# Designing a nanobody against acyl carrier protein, one mutant at a time

The target is acyl carrier protein from Naviculales.

Target sequence: MFSAARLVASRVATRATSHAIMGALRPPPPSLAYTMRHFSAPPAFLDPAEVLDRIVTVVKNFDQVDPAKVNPAVKFADDLGLDSLDIVEVVMAIEDEFAIEIPDQEADKMSSIADAVEYISTHPMAK

Starting nanobody, numbered sequentially along the chain: QVQLVESGGGLVQAGASLRLSCAASGSTSGEFPINLGWYRQAPGKQRELVAAIFESSKRTNYADSVKGRFTISRDRAKNMVYLQMNSLKPEDTAVYYCNFLSFEDFTSERSWGQGTQVTVSS

Co-folded model of the target and the binder:
């Protein structure tokens, strides 16, 4: 989306004289070229720093969680005081945030934010 | 707190290999980071993650464009991180940076070193 020509094509696409624009033999306007470059699927490889920020936000928004206690090293149960049901709900919120399903075996291993960051950052389908 | 210095870049021909190094200094914790990563930025493009290694599990992950050609590794005794780059292509031309995610600073305000230039000519 750096080219002014693409933005110019957008302006051209909104003109009433579209036949003259089509006569210039340019691709049809507008939404495909403009939006495809900005809305292509995220890479299969999320930056762990981005993953951390997103997970911290999810965890801080949980009703039972004191936001001041949230950091990457905290344990959900031991440090944040979450029971087993709370932890399931946190894992489900993480699944929703990254558009994946986490198998129960892997969810059972997620005792901290850092554990979740590692799992999500190495997941092939996390978005 | 911790300063990361990249080295090992240079000008090479397509198909050649290079090994980048990342030295960590100033760390007082002795604690390992959550992960270390190599990033690159080509002129006019955004910085992109190329490879990551997670300290506890030693799992690695790579961008699709470099899978099978690049290998990230860690030498804990020397406090070094490496990126072995094989079968280099002109498209790999970029400034390469290392960075890590630590327990001490999770504010997401990351500082970047000066990087090391890799230039691959055809």
């Amino acid at each position: 989306m750096f080219s002014a020509a693409r933005l110019v094509a957008s302006r051209v696409a909104t003109r009433a004289t579209s036949h003259a624009i089509m006569g210039a033999l340019r691709p049809p306007p507008p939404s495909l070229a403009y939006t495809m470059r900005h809305f292509s699927a995220p890479p299969a490889f999320l930056d762990p720093a981005e993953v951390l920020d997103r997970i911290v936000t999810v965890v801080k928004n949980f009703d039972q969680v004191d936001p001041a206690k949230v950091n990457p090293a905290v344990k959900f149960a031991d440090d944040l005081g979450l029971d087993s049901l709370d932890i399931v709900e946190v894992v489900m919120a993480i699944e929703d945030e990254f558009a994946i399903e986490i198998p129960d075996q892997e969810a059972d291993k997620m005792s901290s934010i850092a554990d979740a960051v590692e799992y999500i950052s190495t997941h092939p389908m996390a978005k | 707190q911790v300063q990361l210095v990249e080295s090992g870049g240079g000008l090479v021909q397509a198909g050649a290999s290079l090994r980048l190094s990342c030295a960590a200094s100033g760390s007082t914790s002795g604690e390992f980071p959550i992960n270390l990563g190599w990033y690159r930025q080509a002129p006019g493009k955004q910085r992109e993650l190329v490879a990551a290694i997670f300290e506890s599990s030693k799992r690695t992950n790579y961008a699709d464009s470099v899978k099978g050609r690049f290998t990230i590794s860690r030498d804990r005794a020397k406090n070094m991180v490496y990126l072995q780059m094989n079968s280099l292509k002109p498209e790999d031309t970029a400034v390469y940076y290392c960075n890590f995610l630590s327990f001490e600073d999770f504010t997401s305000e990351r500082s970047w070193g000066q990087g090391t230039q890799v230039t691959v000519s055809s």

Every structure here, and every gain, loss or neutral result, is a computational estimate rather than a measurement.

## 1. N61->V

Q: N61 sits in CDR2 of the binder. What happens when this polar side chain gives way to valine, which is similar in size but greasy?

A: The replacement is predicted to be damaging, so the starting design remains the best design so far. In that design, N61 packs against the target's F45, and its side chain hydrogen-bonds to the backbone of the target's S121. The model can't place V61 reliably. A likely reason is that valine's side chain cannot form a hydrogen bond, so the link to S121 has no substitute.

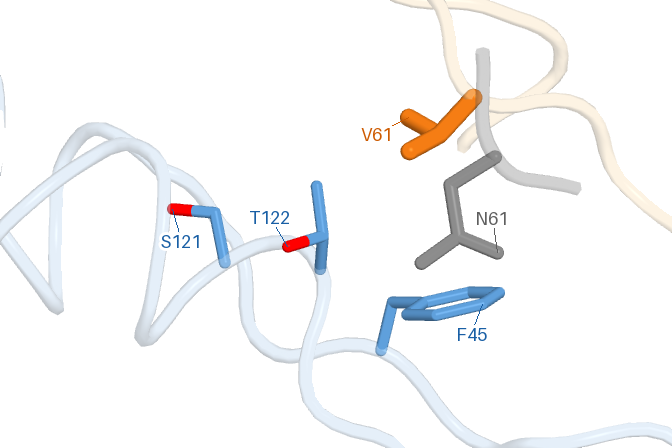
N61->V in close-up, with the old side chain in gray, the new one in orange and the target's F45, S121 and T122 in blue. In every panel, a dashed line is a polar contact in that particular model; the text follows the consensus of the predictions, so the two can differ.

## 2. F32->Y, N35->S and S56->K

Q: This mutant changes two CDR1 residues, F32->Y and N35->S, and one in CDR2, S56->K. How does the trio fare?

A: Computed binding goes up, and all three replacements are carried forward. The contacts say little about why. S35 still packs on the target's P48, as N35 does. Y32 has no lasting contact, and neither does F32 before it. K56 loses even the slight touch that S56 has with the target's E118. Elsewhere, the binder's A63 now packs on the target's F45. The gain belongs to the group, since nothing here separates its members.

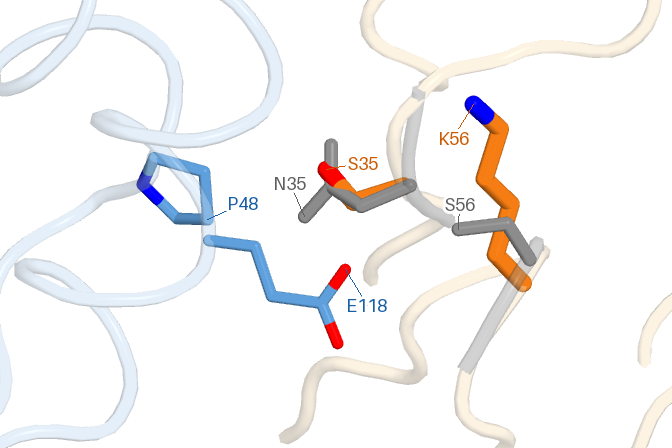
N35->S and S56->K beside the target's P48 and E118.

## 3. F54->N, N61->L and F103->M

Q: Here F54->N and N61->L alter CDR2, while F103->M alters CDR3. Can smaller or more flexible side chains do the work of these three?

A: The modelled interface deteriorates, and the best design so far stays as it was. F54 packs on the target's P48, E118, S121 and T122, but N54 keeps only E118. L61 still packs on F45 yet loses the hydrogen bond to the backbone of S121. M103 keeps P72 and A73 but not A114. There are gains too: the binder's I34 reaches V117, and K56 forms a salt bridge with D115 and a backbone hydrogen bond to E118. They don't make up the difference, perhaps because so much packing is lost at position 54. The three effects can't be told apart.

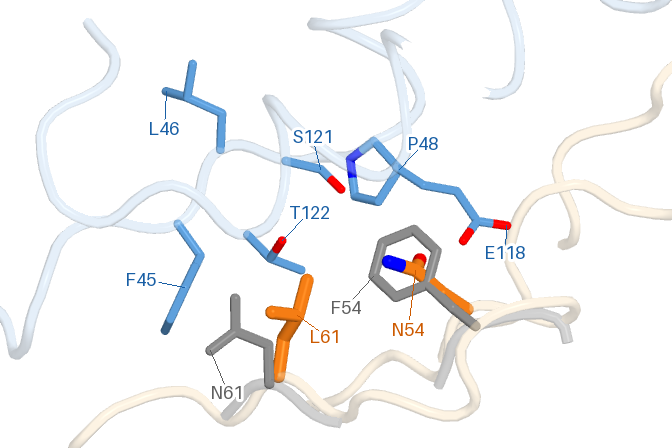
F54->N and N61->L, with the target's F45, L46, P48, E118, S121 and T122.

## 4. L36->F, E55->D and S57->T

Q: L36->F is in CDR1, and E55->D and S57->T are in CDR2. What do three fairly conservative replacements add up to?

A: Together they are predicted to be advantageous, and all three are kept. The clearest change is at position 57: S57 hydrogen-bonds to the target's E118, and T57 keeps that bond, adds one from its own backbone and packs on E118 as well. Threonine's extra methyl group plausibly helps with the packing. F36 has no lasting contact, and D55 only grazes E118. Nearby, K56 now pairs with D115, and Y32 packs on P72 and A114. Some contacts go, including a hydrogen bond from R59 to T122. The credit is still shared.

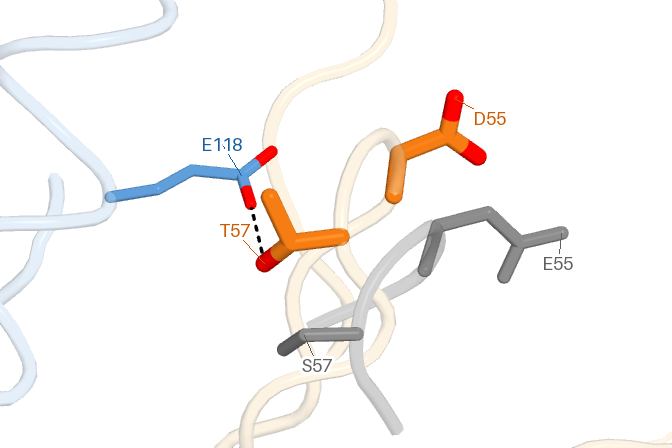
S57->T and E55->D beside the target's E118.

## 5. F106->G

Q: F106 is a bulky aromatic residue in CDR3. What if its side chain is removed altogether?

A: The modelled interface improves, and G106 is carried forward. In the best design so far, F106 packs only on the target's A68, while G106 comes just within reach of K60. Little contact is given up, then, but that alone doesn't explain a gain. One possibility is that a bulky side chain is simply unwelcome here.

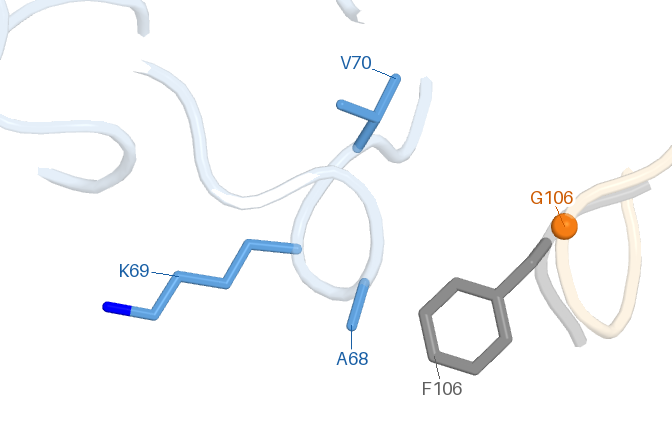
F106->G, with the target's A68, K69 and V70.

## 6. R59->Y

Q: R59, in CDR2, carries a positive charge. Can tyrosine, large but uncharged, take its place?

A: This replacement is predicted to destabilize the complex severely, so R59 stays. R59 packs on the target's T122, whereas Y59 hardly meets it, and the whole binder shifts in the model. Losing a positive charge close to the acidic E118 may be part of the reason.

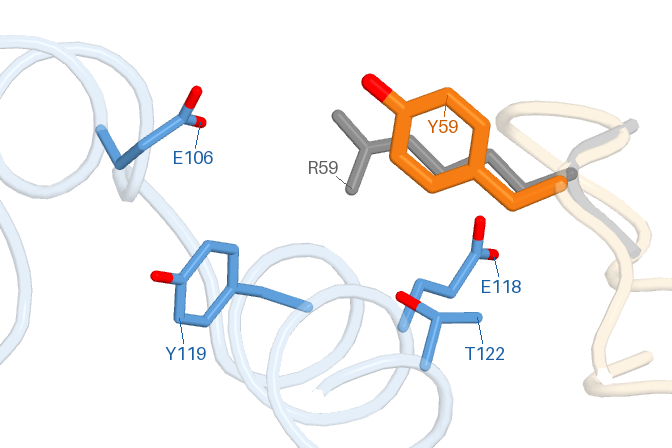
R59->Y, with the target's E106, E118, Y119 and T122.

## 7. Y32->K, R59->Y and F103->M

Q: This mutant combines Y32->K in CDR1, R59->Y in CDR2 and F103->M in CDR3. How does the combination do?

A: Computed binding goes down sharply, and none of the three is kept. In the best design so far, Y32 packs on the target's P72, A73 and A114, R59 on T122, and F103 on L52, V56, N71 and P72. The model finds no dependable position for any of the new side chains. R59->Y is strongly damaging by itself, which could account for much of this, so the other two can't be judged here.

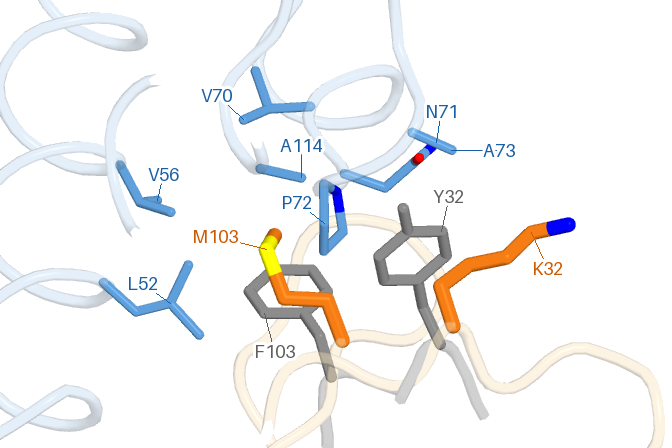
F103->M and Y32->K, with the target's L52, V56, V70, N71, P72, A73 and A114.

## 8. N61->K, L101->F and F103->R

Q: N61->K is in CDR2, and L101->F and F103->R are in CDR3. Does the interface accept two new positive charges and a larger aromatic?

A: No: the mutant is predicted to be heavily damaging, and the best design so far is unchanged. At stake are N61's hydrogen bond to the backbone of S121 and its packing on F45 and T122, L101's packing on P48, A49 and L52, and F103's on L52, V56, N71 and P72. The new side chains have no trustworthy placement. A charged arginine probably suits the largely nonpolar surroundings of position 103 poorly, but the trial doesn't isolate it.

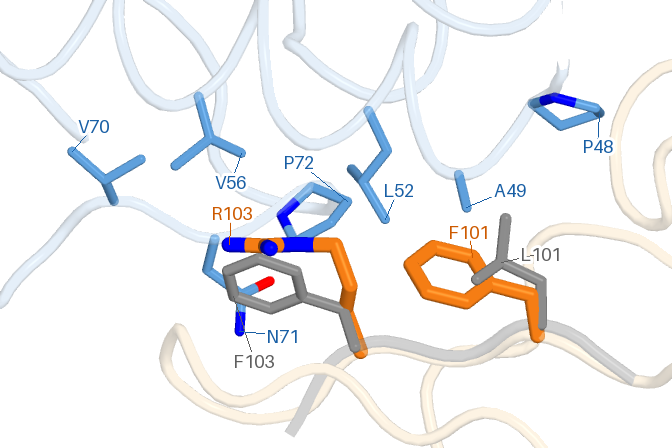
F103->R and L101->F, the mutant laid onto the earlier design's pose, with the target's P48, A49, L52, V56, V70, N71 and P72.

## 9. Y32->P

Q: Y32 arrived in CDR1 as part of a group. What does proline do in its place?

A: Alone, this replacement is predicted to destabilize the complex by a wide margin, and Y32 is retained. Y32 packs on the target's P72, A73 and A114; P32 has no lasting contact with the target. Proline is smaller and lacks the aromatic ring, which probably explains the lost packing.

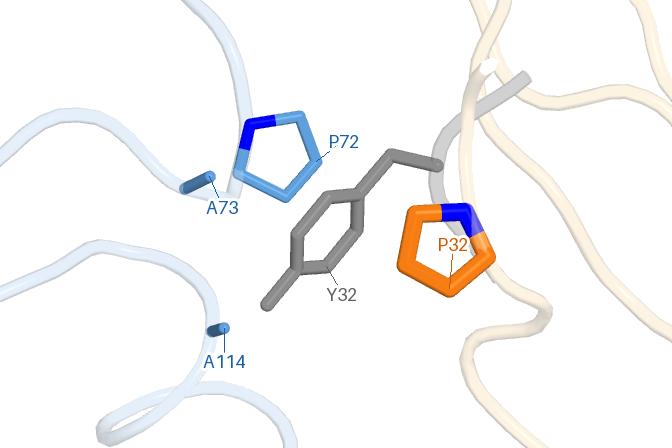
Y32->P beside the target's P72, A73 and A114.

## 10. S108->R

Q: S108, in CDR3, is small and polar. Would a long, positively charged arginine serve better near an acidic target residue?

A: The replacement is predicted to be damaging, and S108 stays. Yet the contacts look richer: S108 packs on L52 and hydrogen-bonds to D53, while R108 packs on A49, L52 and D53 and forms a salt bridge with D53. The contacts don't explain the result, a reminder that counting them is not enough.

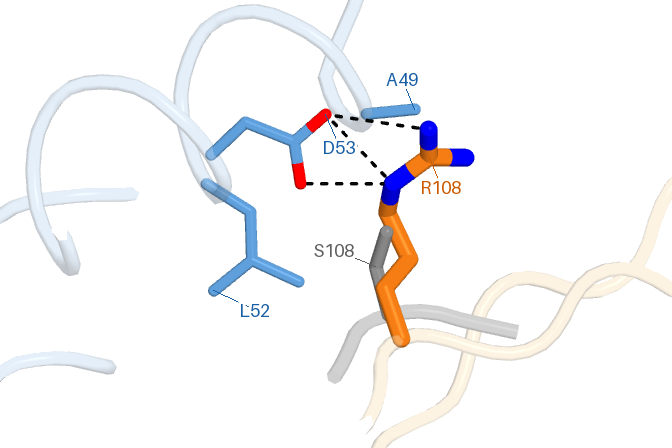
S108->R, the old binder laid onto the new pose, with the target's A49, L52 and D53.

## 11. D55->A, K58->H and R59->N

Q: All three replacements, D55->A, K58->H and R59->N, fall in CDR2. Can this stretch take them together?

A: Computed binding drops steeply, and all three are dropped. N59 swaps R59's packing on T122 for packing and a hydrogen bond at E118. Meanwhile K56 and T57 both lose their backbone hydrogen bonds to E118. A55 and H58 give up only glancing contacts. Removing arginine's positive charge may again matter, though the trial can't single it out.

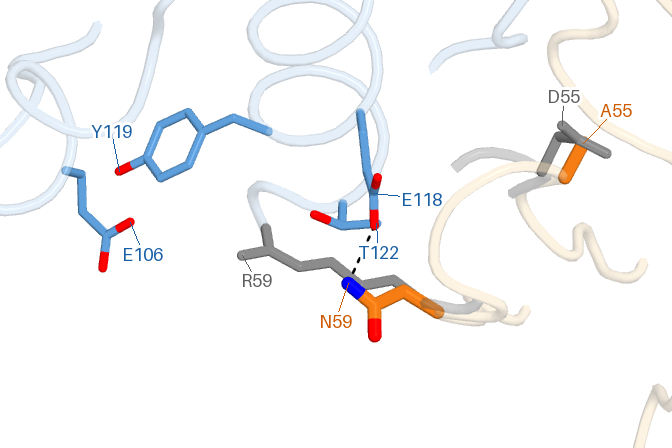
R59->N and D55->A, with the target's E106, E118, Y119 and T122.

## 12. G106->T

Q: Position 106 in CDR3 now holds glycine. Is there room for a modest side chain such as threonine?

A: The modelled interface deteriorates, so G106 remains. Both residues only brush the target's K60, so the contacts show no cause. Added bulk is a reasonable suspect, since phenylalanine also does worse than glycine here.

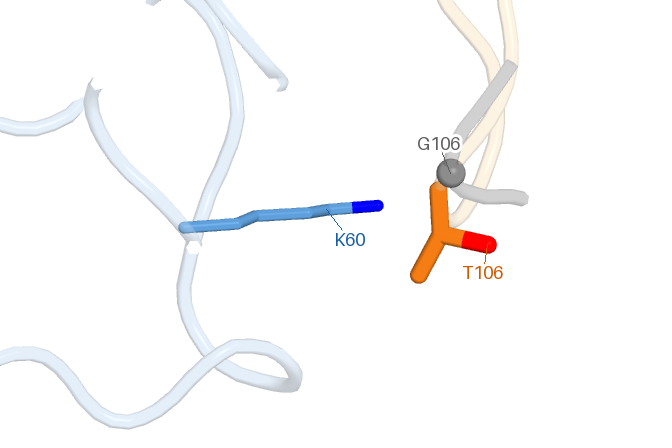
G106->T beside the target's K60.

## 13. F103->W

Q: F103 is an aromatic residue in CDR3. What does the larger aromatic tryptophan do there?

A: It is predicted to stabilize the complex, and W103 is carried forward. W103 packs on the same target residues as F103: L52, V56, N71 and P72. The binder's S108 stops packing on L52. Tryptophan's larger aromatic surface may fill the same site more fully.

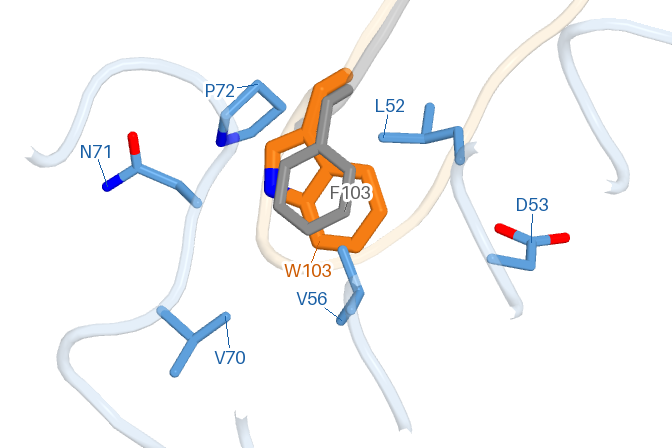
F103->W, with the target's L52, D53, V56, V70, N71 and P72.

## 14. Y32->P, with W103 in place

Q: Does Y32->P look any different now that W103 is its CDR3 neighbor in the design?

A: It is again predicted to be strongly damaging, and Y32 stays. As before, the packing on the target's P72, A73 and A114 disappears. S108 regains its packing on L52, which doesn't compensate. The lost aromatic ring remains the simplest explanation.

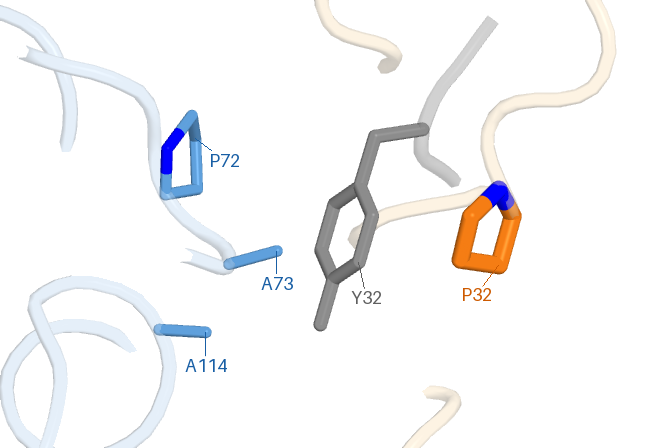
Y32->P in the W103 design, beside the target's P72, A73 and A114.

## 15. T60->I

Q: T60 lies in CDR2. Does a greasier isoleucine help?

A: Computed binding goes down, and T60 is kept. Both side chains merely skim the target's T122. The mutant even gains a hydrogen bond from K56 to S112 and packing of R59 on E118, so the contacts leave the loss unexplained.

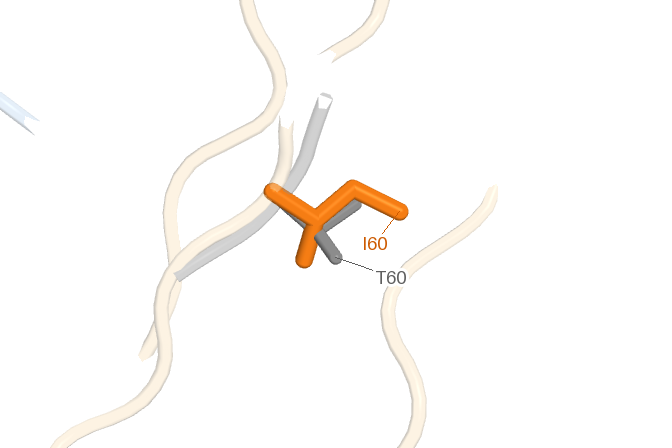
T60->I, the old binder laid onto the new pose, with no target residue close enough to be drawn.

## 16. I34->F, F54->V and L101->G

Q: One replacement falls in each loop: I34->F in CDR1, F54->V in CDR2 and L101->G in CDR3. What becomes of the interface?

A: The mutant is predicted to be severely damaging, and the best design so far stands. There, I34 packs on the target's L52 and P72, F54 on P48, E118, S121 and T122, and L101 on P48 and A49. None of the new residues is placed with any certainty. Shrinking the side chains at 54 and 101 probably costs packing, but the shares can't be divided.

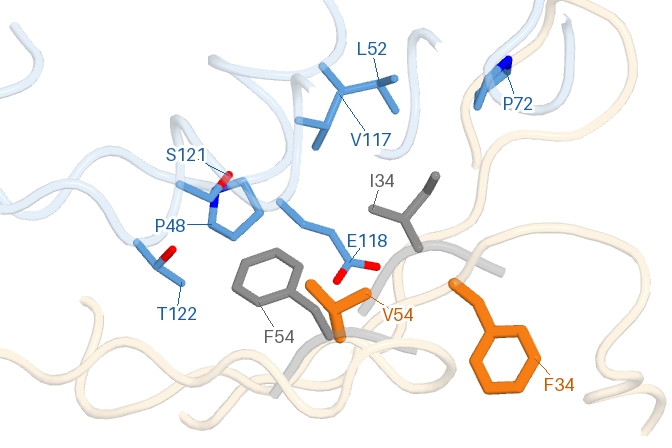
F54->V and I34->F, the mutant laid onto the earlier design's pose, with the target's P48, L52, P72, V117, E118, S121 and T122.

## 17. E31->I, K58->G and S102->G

Q: E31->I is in CDR1, K58->G in CDR2 and S102->G in CDR3. How much do these three matter?

A: As a group they are predicted to be tolerated, with computed binding about level, and the best design so far is left unchanged. Positions 31 and 102 have no lasting contact before or after, and position 58 only skirts the target's E118 either way. With little contact at stake, a neutral result is unsurprising.

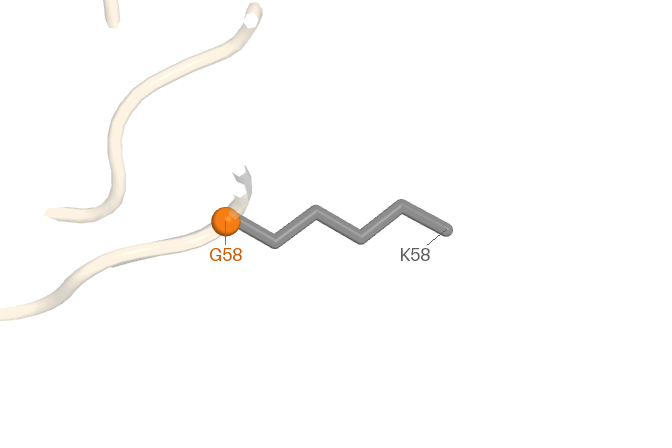
K58->G, with no target residue close enough to be drawn.

## The overall best design

The best design overall is the F103->W mutant, which also carries F32->Y, N35->S, L36->F, E55->D, S56->K, S57->T and F106->G. Its computed binding is far better than the starting design's.

Final nanobody: QVQLVESGGGLVQAGASLRLSCAASGSTSGEYPISFGWYRQAPGKQRELVAAIFDKTKRTNYADSVKGRFTISRDRAKNMVYLQMNSLKPEDTAVYYCNFLSWEDGTSERSWGQGTQVTVSS

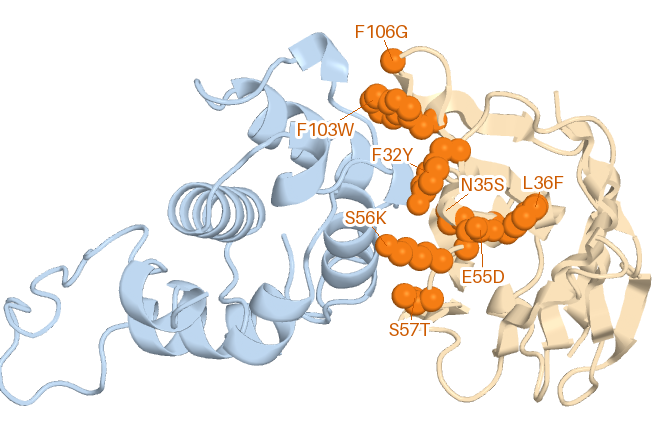
The whole final complex, with the target in pale blue, the binder in pale orange and the side chains that differ from the start as orange spheres.

## What this target wants from a binder

The predictions favor large, nonpolar side chains where the target offers its own nonpolar patches. At binder position 103, tryptophan is favored over phenylalanine against L52, V56, N71 and P72. Y32 should keep its aromatic ring against P72, A73 and A114, since proline fails badly there twice. F54 and L101 also look worth keeping around P48, though their replacements were tested only in groups.

The target's acidic residues call for polar or positively charged partners. In the final model, K56 pairs with D115, R110 pairs with D47, and T57 hydrogen-bonds to E118. R59 deserves particular care: tyrosine alone is strongly damaging, and asparagine appears in a group that fares as badly. N61 is favored for its side-chain hydrogen bond to the backbone of S121, which valine cannot make.

Charge is not a cure-all, however: S108 is preferred to arginine despite the new salt bridge with D53. Position 106 favors glycine over both phenylalanine and threonine, and T60 is better left alone than made greasy. Positions 31, 58 and 102 look more forgiving, at least for the one set tried together, so they are the likelier places to change for other reasons.